User: The target is an Immunity 22 family protein from Serratia.

Target sequence: MEHMSEFSEHVIKYGVGDIIATGYIDSDTPPVFHPMYDRVYFISGEVIFEFYIDDDGVVNSHLVENISPWFEVDVDDQFSVMSIYSQAFKTEREVKIIAVNYSEEPFSVFIVSYKDGDHENSLYLEPKSFFGFLIS

Starting minibinder: GYELIRTRELKVDGKNYLFAEAKDDDGNSLYISVEIFDDGSILLFVQDVNLSIDDYNELLEAANDYL

In silico complex, binder last:
Amino acid sequence: MEHMSEFSEHVIKYGVGDIIATGYIDSDTPPVFHPMYDRVYFISGEVIFEFYIDDDGVVNSHLVENISPWFEVDVDDQFSVMSIYSQAFKTEREVKIIAVNYSEEPFSVFIVSYKDGDHENSLYLEPKSFFGFLIS
Amino acid sequence: GYELIRTRELKVDGKNYLFAEAKDDDGNSLYISVEIFDDGSILLFVQDVNLSIDDYNELLEAANDYL
């Protein structure tokens, strides 16, 4: 995938500034954010990579100019976003991206290898179904 | 009460957000997002958890103290 090699080269060079999940907040009191992991957004430098599972079940990415609604929001709900950087990298510190491993096979895990100081770790984007990623 | 850790401020689609992990007195974590409006008011919401109003108000207090 051209866009996956672009993602890999970009995050190794510029790092990851944030990871964003989109979703909606309901009209309950108090309101609750309901993430929709069909898409996951990596912010790197000044660009945004939107990750998704394509019609063949393959993890793919492309550049987007904005994080905006990709689904219809119920009239009583609001589109919103939440940072998942700390959950994903298990730290708020800036991490150094070492490698990105990906496959063109359906439902294959996408792996980001990184360092948090002296500790090496991996972030997994696992396509659980056509309806989204499990992030670990 | 709640202590906010792992805070990150970000502008998304023209809106200003504070993202944080909030730890309660028992060491449990909640992930919150706070939209900050131009007049300084906020909208706080949590991920995947329904809170009591009392707990929610404690989170609001922690967010306002942080900001």

Every structure and outcome here is predicted, and none is measured. What does the binder edit Y56I do?

Reply: Y56, in the binder's helix, rests against target P30 and P31. With isoleucine the modelled interface deteriorates, so the starting design remains the template, the best so far against which each variant is compared. I56 reaches only P30, and binder S33 and Q47 lose hydrogen bonds to target V81 and Q87. A broad ring probably covers the prolines better than a short branched chain.

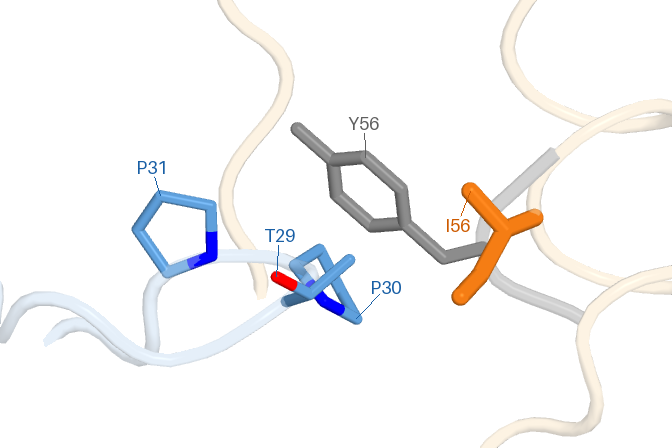
Y56I beside target T29, P30 and P31, with the old side chain gray, the new one orange and target residues blue. Only one of the repeated predictions is pictured each time, with dashes for its possible hydrogen bonds; the description keeps to bonds found in a majority of the models.

User: What about L44Y?

Reply: Binder L44, in strand 5, only grazes target P31. The variant is predicted to bind far more weakly. It has no reliable placement on the target, so contacts cannot explain the loss, though the larger ring may disturb the binder's own packing.

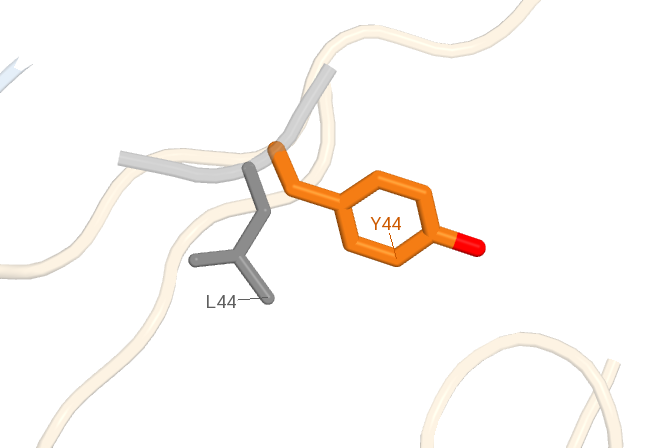
The L44Y edit, with no target residue near enough to draw.

User: And V46T, on the same strand?

Reply: Binder V46 forms a backbone-to-backbone hydrogen bond with target F33. The modelled interface improves greatly, and V46T enters the template. T46 keeps that bond. Elsewhere, binder Y17 gains a hydrogen bond to target S80, while binder Q47 loses one to target Y37. Threonine retains valine's strand-friendly branching and adds a hydroxyl, which may suit a partly exposed strand edge, but the local contacts do not explain so large a gain.

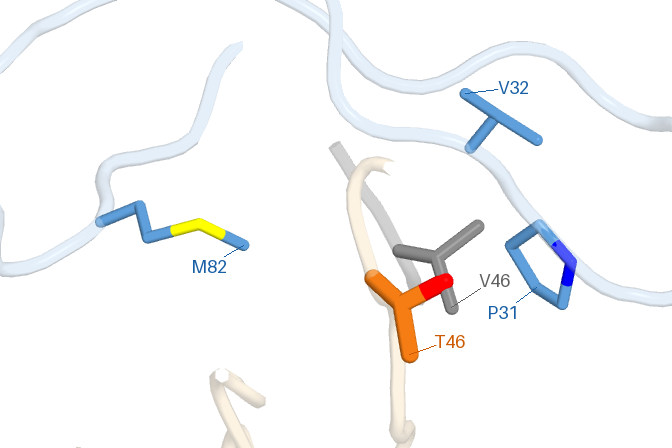
V46T with target P31, V32 and M82.

User: How does D13L fare?

Reply: D13 sits in a binder loop, just brushing target I67, S68 and P69. Predicted binding is about the same, and the template stays. Leucine settles against target S68, P69 and F79, but this added nonpolar contact seems to count for little.

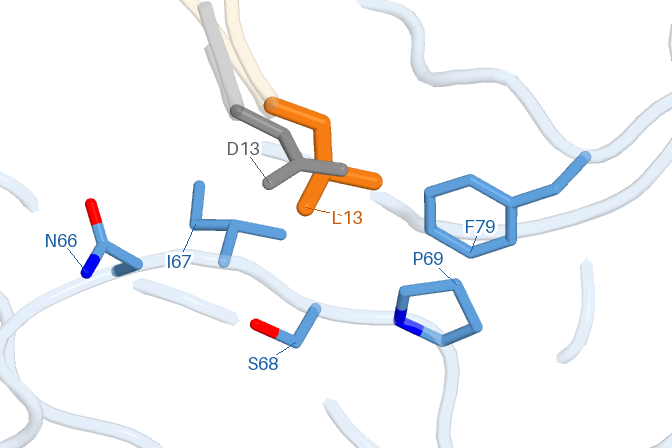
D13L near target I67, S68, P69 and F79.

User: What if the edit is D13I?

Reply: It replaces the same lightly engaged aspartate, and the modelled interface again holds level, so D13 stays. Isoleucine meets target I67, F79 and V81, while binder L10 and F45 give up some packing. Together, the variants suggest a tolerant position where hydrophobicity brings no net benefit.

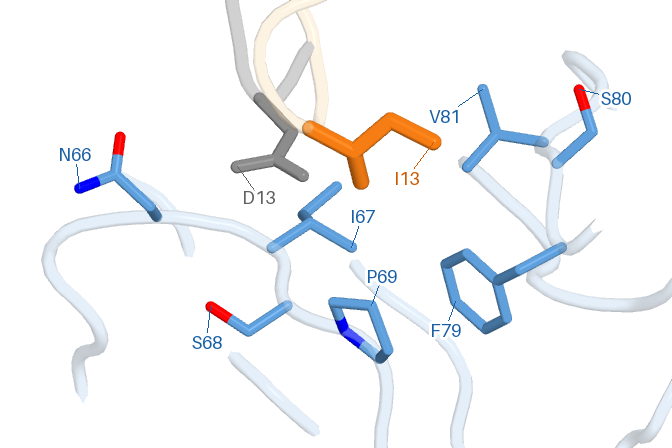
D13I with target residues including I67, F79 and V81.

User: What happens with F19L?

Reply: F19, in binder strand 3, lies against target I20, V81, M82 and S83. This variant is predicted to bind more tightly and becomes the template. Leucine keeps only I20 and V81, but new hydrogen bonds join binder R6 to the target G17 backbone and binder E21 to target S86. A smaller hydrophobic side chain may let its neighbours sit closer to the target.

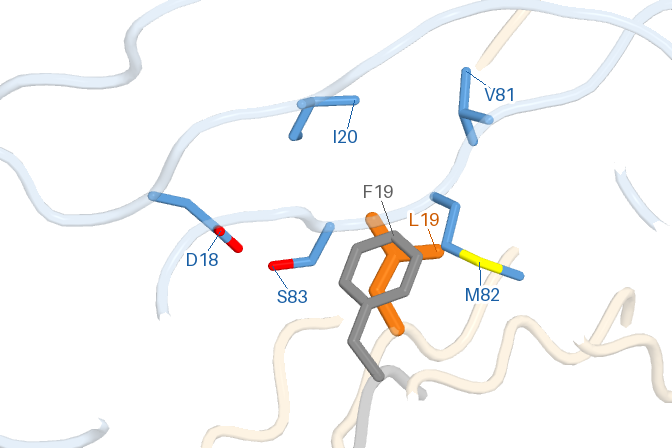
F19L among target D18, I20, V81, M82 and S83.

User: What is the effect of R6V?

Reply: From a binder loop, R6 hydrogen-bonds to the backbones of target G17 and E92 and leans on Y85 and E92. Valine makes the modelled interface deteriorate sharply. It holds no lasting contact with the target, and binder E21 loses its bond to target S86 while lying near the like-charged E92. Valine presumably lacks both the reach and the hydrogen-bond donors this site calls for.

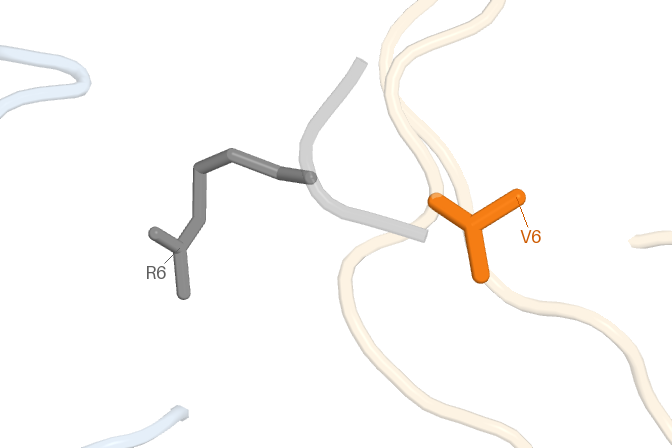
R6V, with the old binder laid onto the new pose and no target residue close enough to draw.

User: How about Y31K?

Reply: Binder Y31, in strand 4, touches target M82, S83, I84, S86 and Q87, hydrogen-bonding to the backbones of I84, S86 and Q87. Predicted binding hardly changes, and the template is kept. Lysine lies along target M82 and hydrogen-bonds to Q87. Its long stem and polar tip may be an adequate substitute, or tyrosine's contacts may be worth less than they appear.

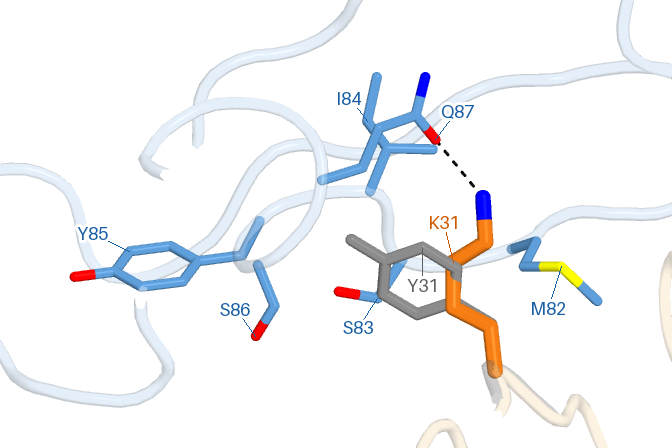
Y31K along the target stretch from M82 to Q87.

User: And E35P?

Reply: Binder E35, also in strand 4, has only a glancing contact with target Q78. The variant is predicted to bind much worse. The binder adopts a different pose, in which the proline has no stable target partner. Proline lacks a backbone amide hydrogen and restricts the chain's shape, so at this position it may distort the sheet.

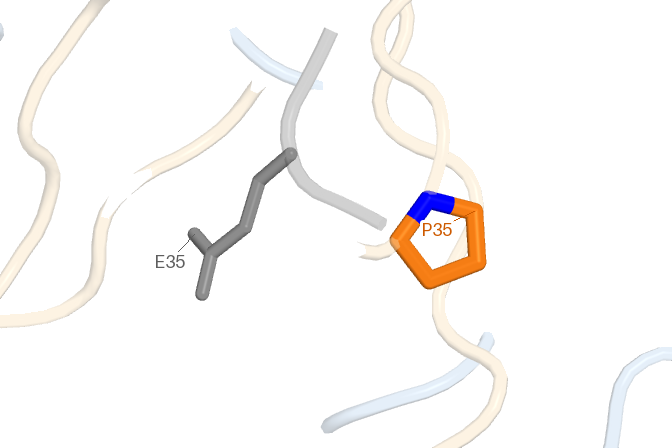
E35P, with the old binder overlaid on the new pose and no target residue within drawing range.

User: What does K23A do?

Reply: K23, in binder strand 3, forms a salt bridge with target E92. The modelled interface deteriorates. Alanine makes no persistent target contact, and the likely cost is the loss of a positive partner for that glutamate.

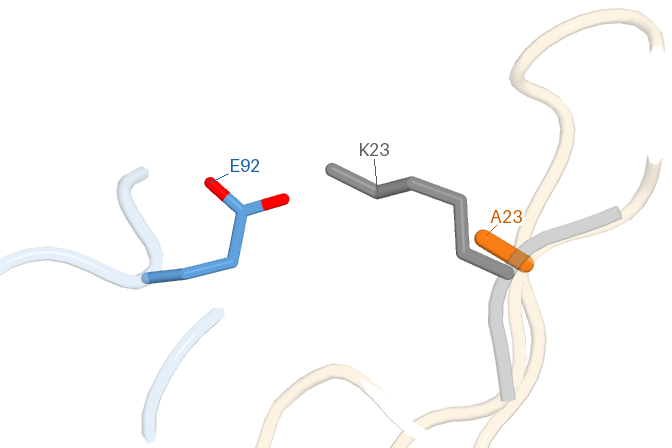
K23A and target E92.

User: What comes of L10Y?

Reply: Binder L10, in strand 2, skims target I20 and I67. With tyrosine the design is predicted to bind more weakly. Y10 contacts target D18 and I20 and hydrogen-bonds to D18, but binder R8 loses its salt bridge to D18 and its packing against target I43. The new hydrogen bond apparently displaces a more valuable charge pair.

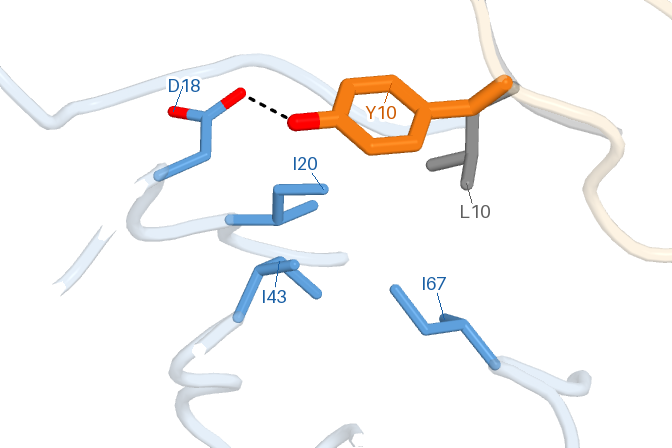
L10Y with target D18, I20, I43 and I67.

User: What about editing that arginine, with R8K?

Reply: Besides pairing with target D18 and touching I43, this strand 2 arginine hydrogen-bonds to the target G17 backbone. Predicted binding is worse with lysine. K8 still touches D18, but the salt bridge, the hydrogen bond and the I43 contact are gone. Positive charge alone seems insufficient, probably because arginine's flat, forked tip can serve several partners at once.

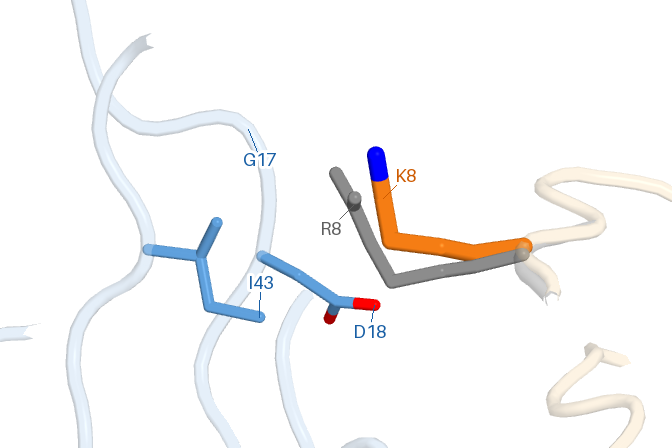
R8K beside target G17, D18 and I43.

User: How does R6Y compare with the template?

Reply: Binder R6 bridges the target G17 and E92 backbones and rests on Y85. The variant is predicted to bind far more weakly. Tyrosine touches target E92 without those hydrogen bonds, and binder K23 loses its salt bridge to E92. Taken with R6V, this suggests that neither branching nor aromatic bulk can replace arginine's donors and charge.

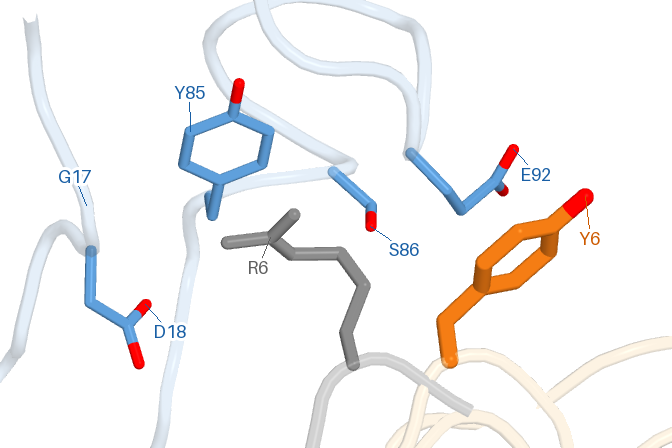
R6Y among target G17, D18, Y85, S86 and E92.

User: What happens with Y31P?

Reply: Binder Y31 spreads over the target stretch from M82 to Q87, hydrogen-bonding to its backbone. With proline the modelled interface improves, and Y31P joins the template. The new proline touches only target M82, so the contacts do not explain the gain. Since lysine also replaces tyrosine without cost, the aromatic ring appears dispensable, and proline may additionally hold the local backbone in a useful shape.

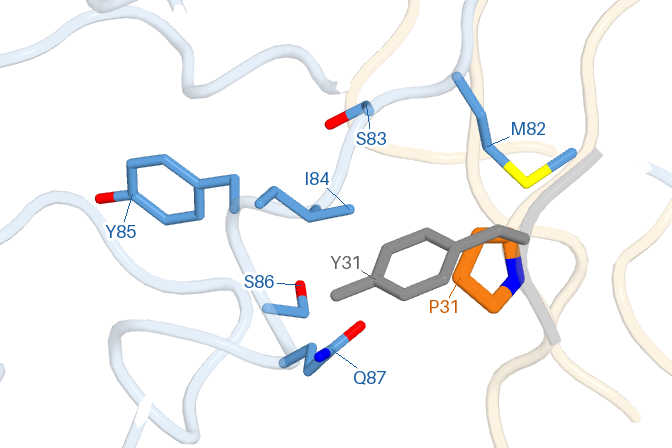
Y31P beside target residues M82 through Q87.

User: And E21D?

Reply: Binder E21, in strand 3, hydrogen-bonds to target S86 and sits near the negative charge of target E92. The modelled interface is essentially unchanged, so the template stands. Aspartate keeps both the bond and the like-charge neighbour, although binder Y17 loses its bond to target S80. Side-chain length seems to matter little here.

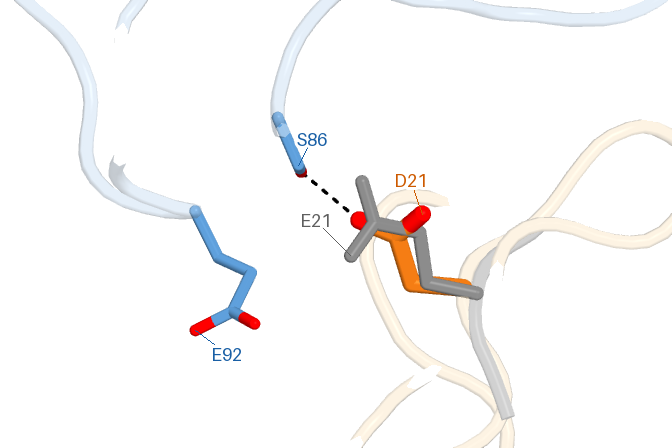
E21D with target S86 and E92.

User: What about E21M?

Reply: This removes the same acid from beside target S86 and E92. The variant is predicted to bind about as well as the template and is not carried forward. Methionine rests against S86, binder L19 gains contact with target V81, and binder Y17 again loses its S80 bond. Relief from charge repulsion may roughly offset the lost hydrogen bonding.

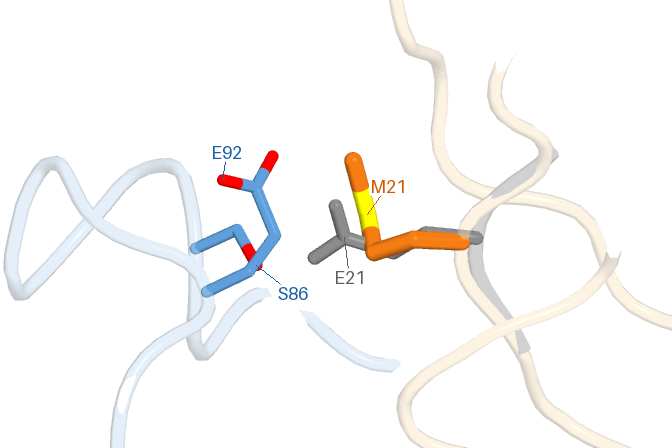
E21M next to target S86 and E92.

User: How does T46I fare?

Reply: Binder T46 pairs its backbone with that of target F33. The modelled interface deteriorates with isoleucine. I46 keeps the pairing and even adds a backbone hydrogen bond to target P31, but binder Q47 and V49 lose contact with target F33 and V32, and binder Y17 loses its bond to target S80. Valine and isoleucine both trail threonine, which suggests that a small polar side chain suits this strand better than a purely hydrophobic one.

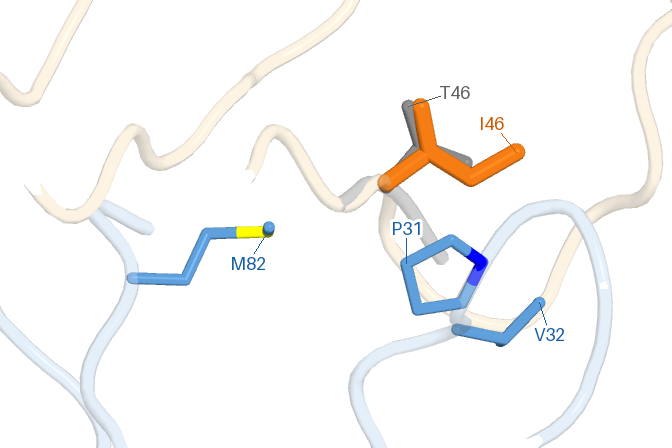
T46I near target P31, V32 and M82.

User: What is the effect of Y17A?

Reply: Y17, in binder strand 3, hydrogen-bonds to target S80 and covers V81. The design is predicted to bind far worse with alanine, and no dependable bound arrangement emerges. Because the E21 variants lose the S80 bond at little net cost, the ring's packing is probably the greater loss.

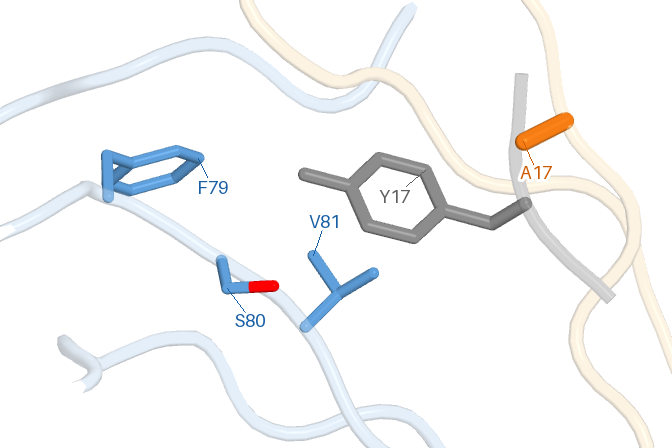
Y17A laid onto the earlier design's pose, with target F79, S80 and V81.

User: And V12R?

Reply: V12, in binder strand 2, nestles against target I67, F79 and V81. Arginine causes the modelled interface to deteriorate severely. The binder's position is too uncertain to assign new contacts, but a long, charged side chain is probably hard to accommodate on this hydrophobic patch.

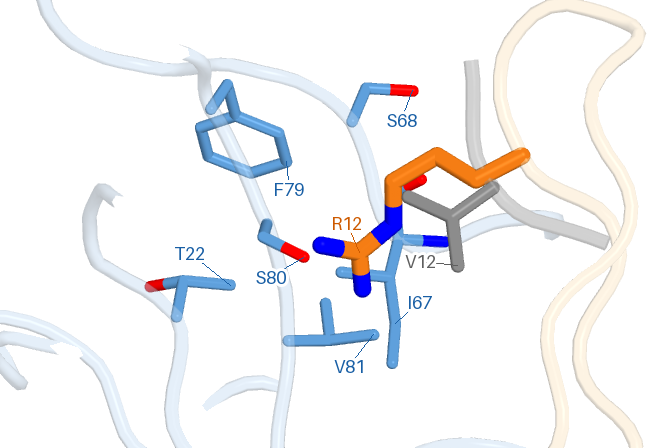
V12R laid onto the earlier design's pose, with target residues including I67, F79 and V81.

User: Which design is best overall?

Reply: The template carrying F19L, Y31P and V46T is best. It is predicted to bind far better than the start, and its interface is modelled with confidence.

Final sequence: GYELIRTRELKVDGKNYLLAEAKDDDGNSLPISVEIFDDGSILLFTQDVNLSIDDYNELLEAANDYL

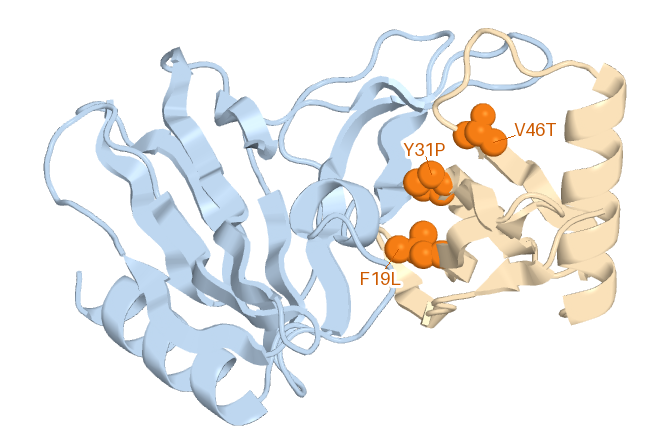
The whole final complex, with the target pale blue, the binder pale orange and side chains that differ from the start as orange spheres.

User: What does this target want from a binder?

Reply: Around target G17, D18 and E92, the predictions favor positive side chains that donate hydrogen bonds: arginine at binder positions 6 and 8, and lysine at 23. On the hydrophobic surface formed by target I20, I67, F79 and V81, they favor a compact nonpolar residue at binder position 12, tyrosine at 17, and leucine over phenylalanine at 19.

Along target P30 to F33, the preferred arrangement pairs backbones through binder T46 and lays the ring of binder Y56 across the target prolines. Binder F45 also packs broadly there, although no variant tests it. Beside target M82, proline does best of the residues tried at binder position 31. Positions 13 and 21 accept the substitutions tried without benefit.

The predictions argue against a long charged side chain at binder position 12, removing the rings at 17 or 56, replacing the arginines at 6 or 8, tyrosine at 10 or 44, and proline at 35. They favor preserving these anchors over adding contacts for their own sake.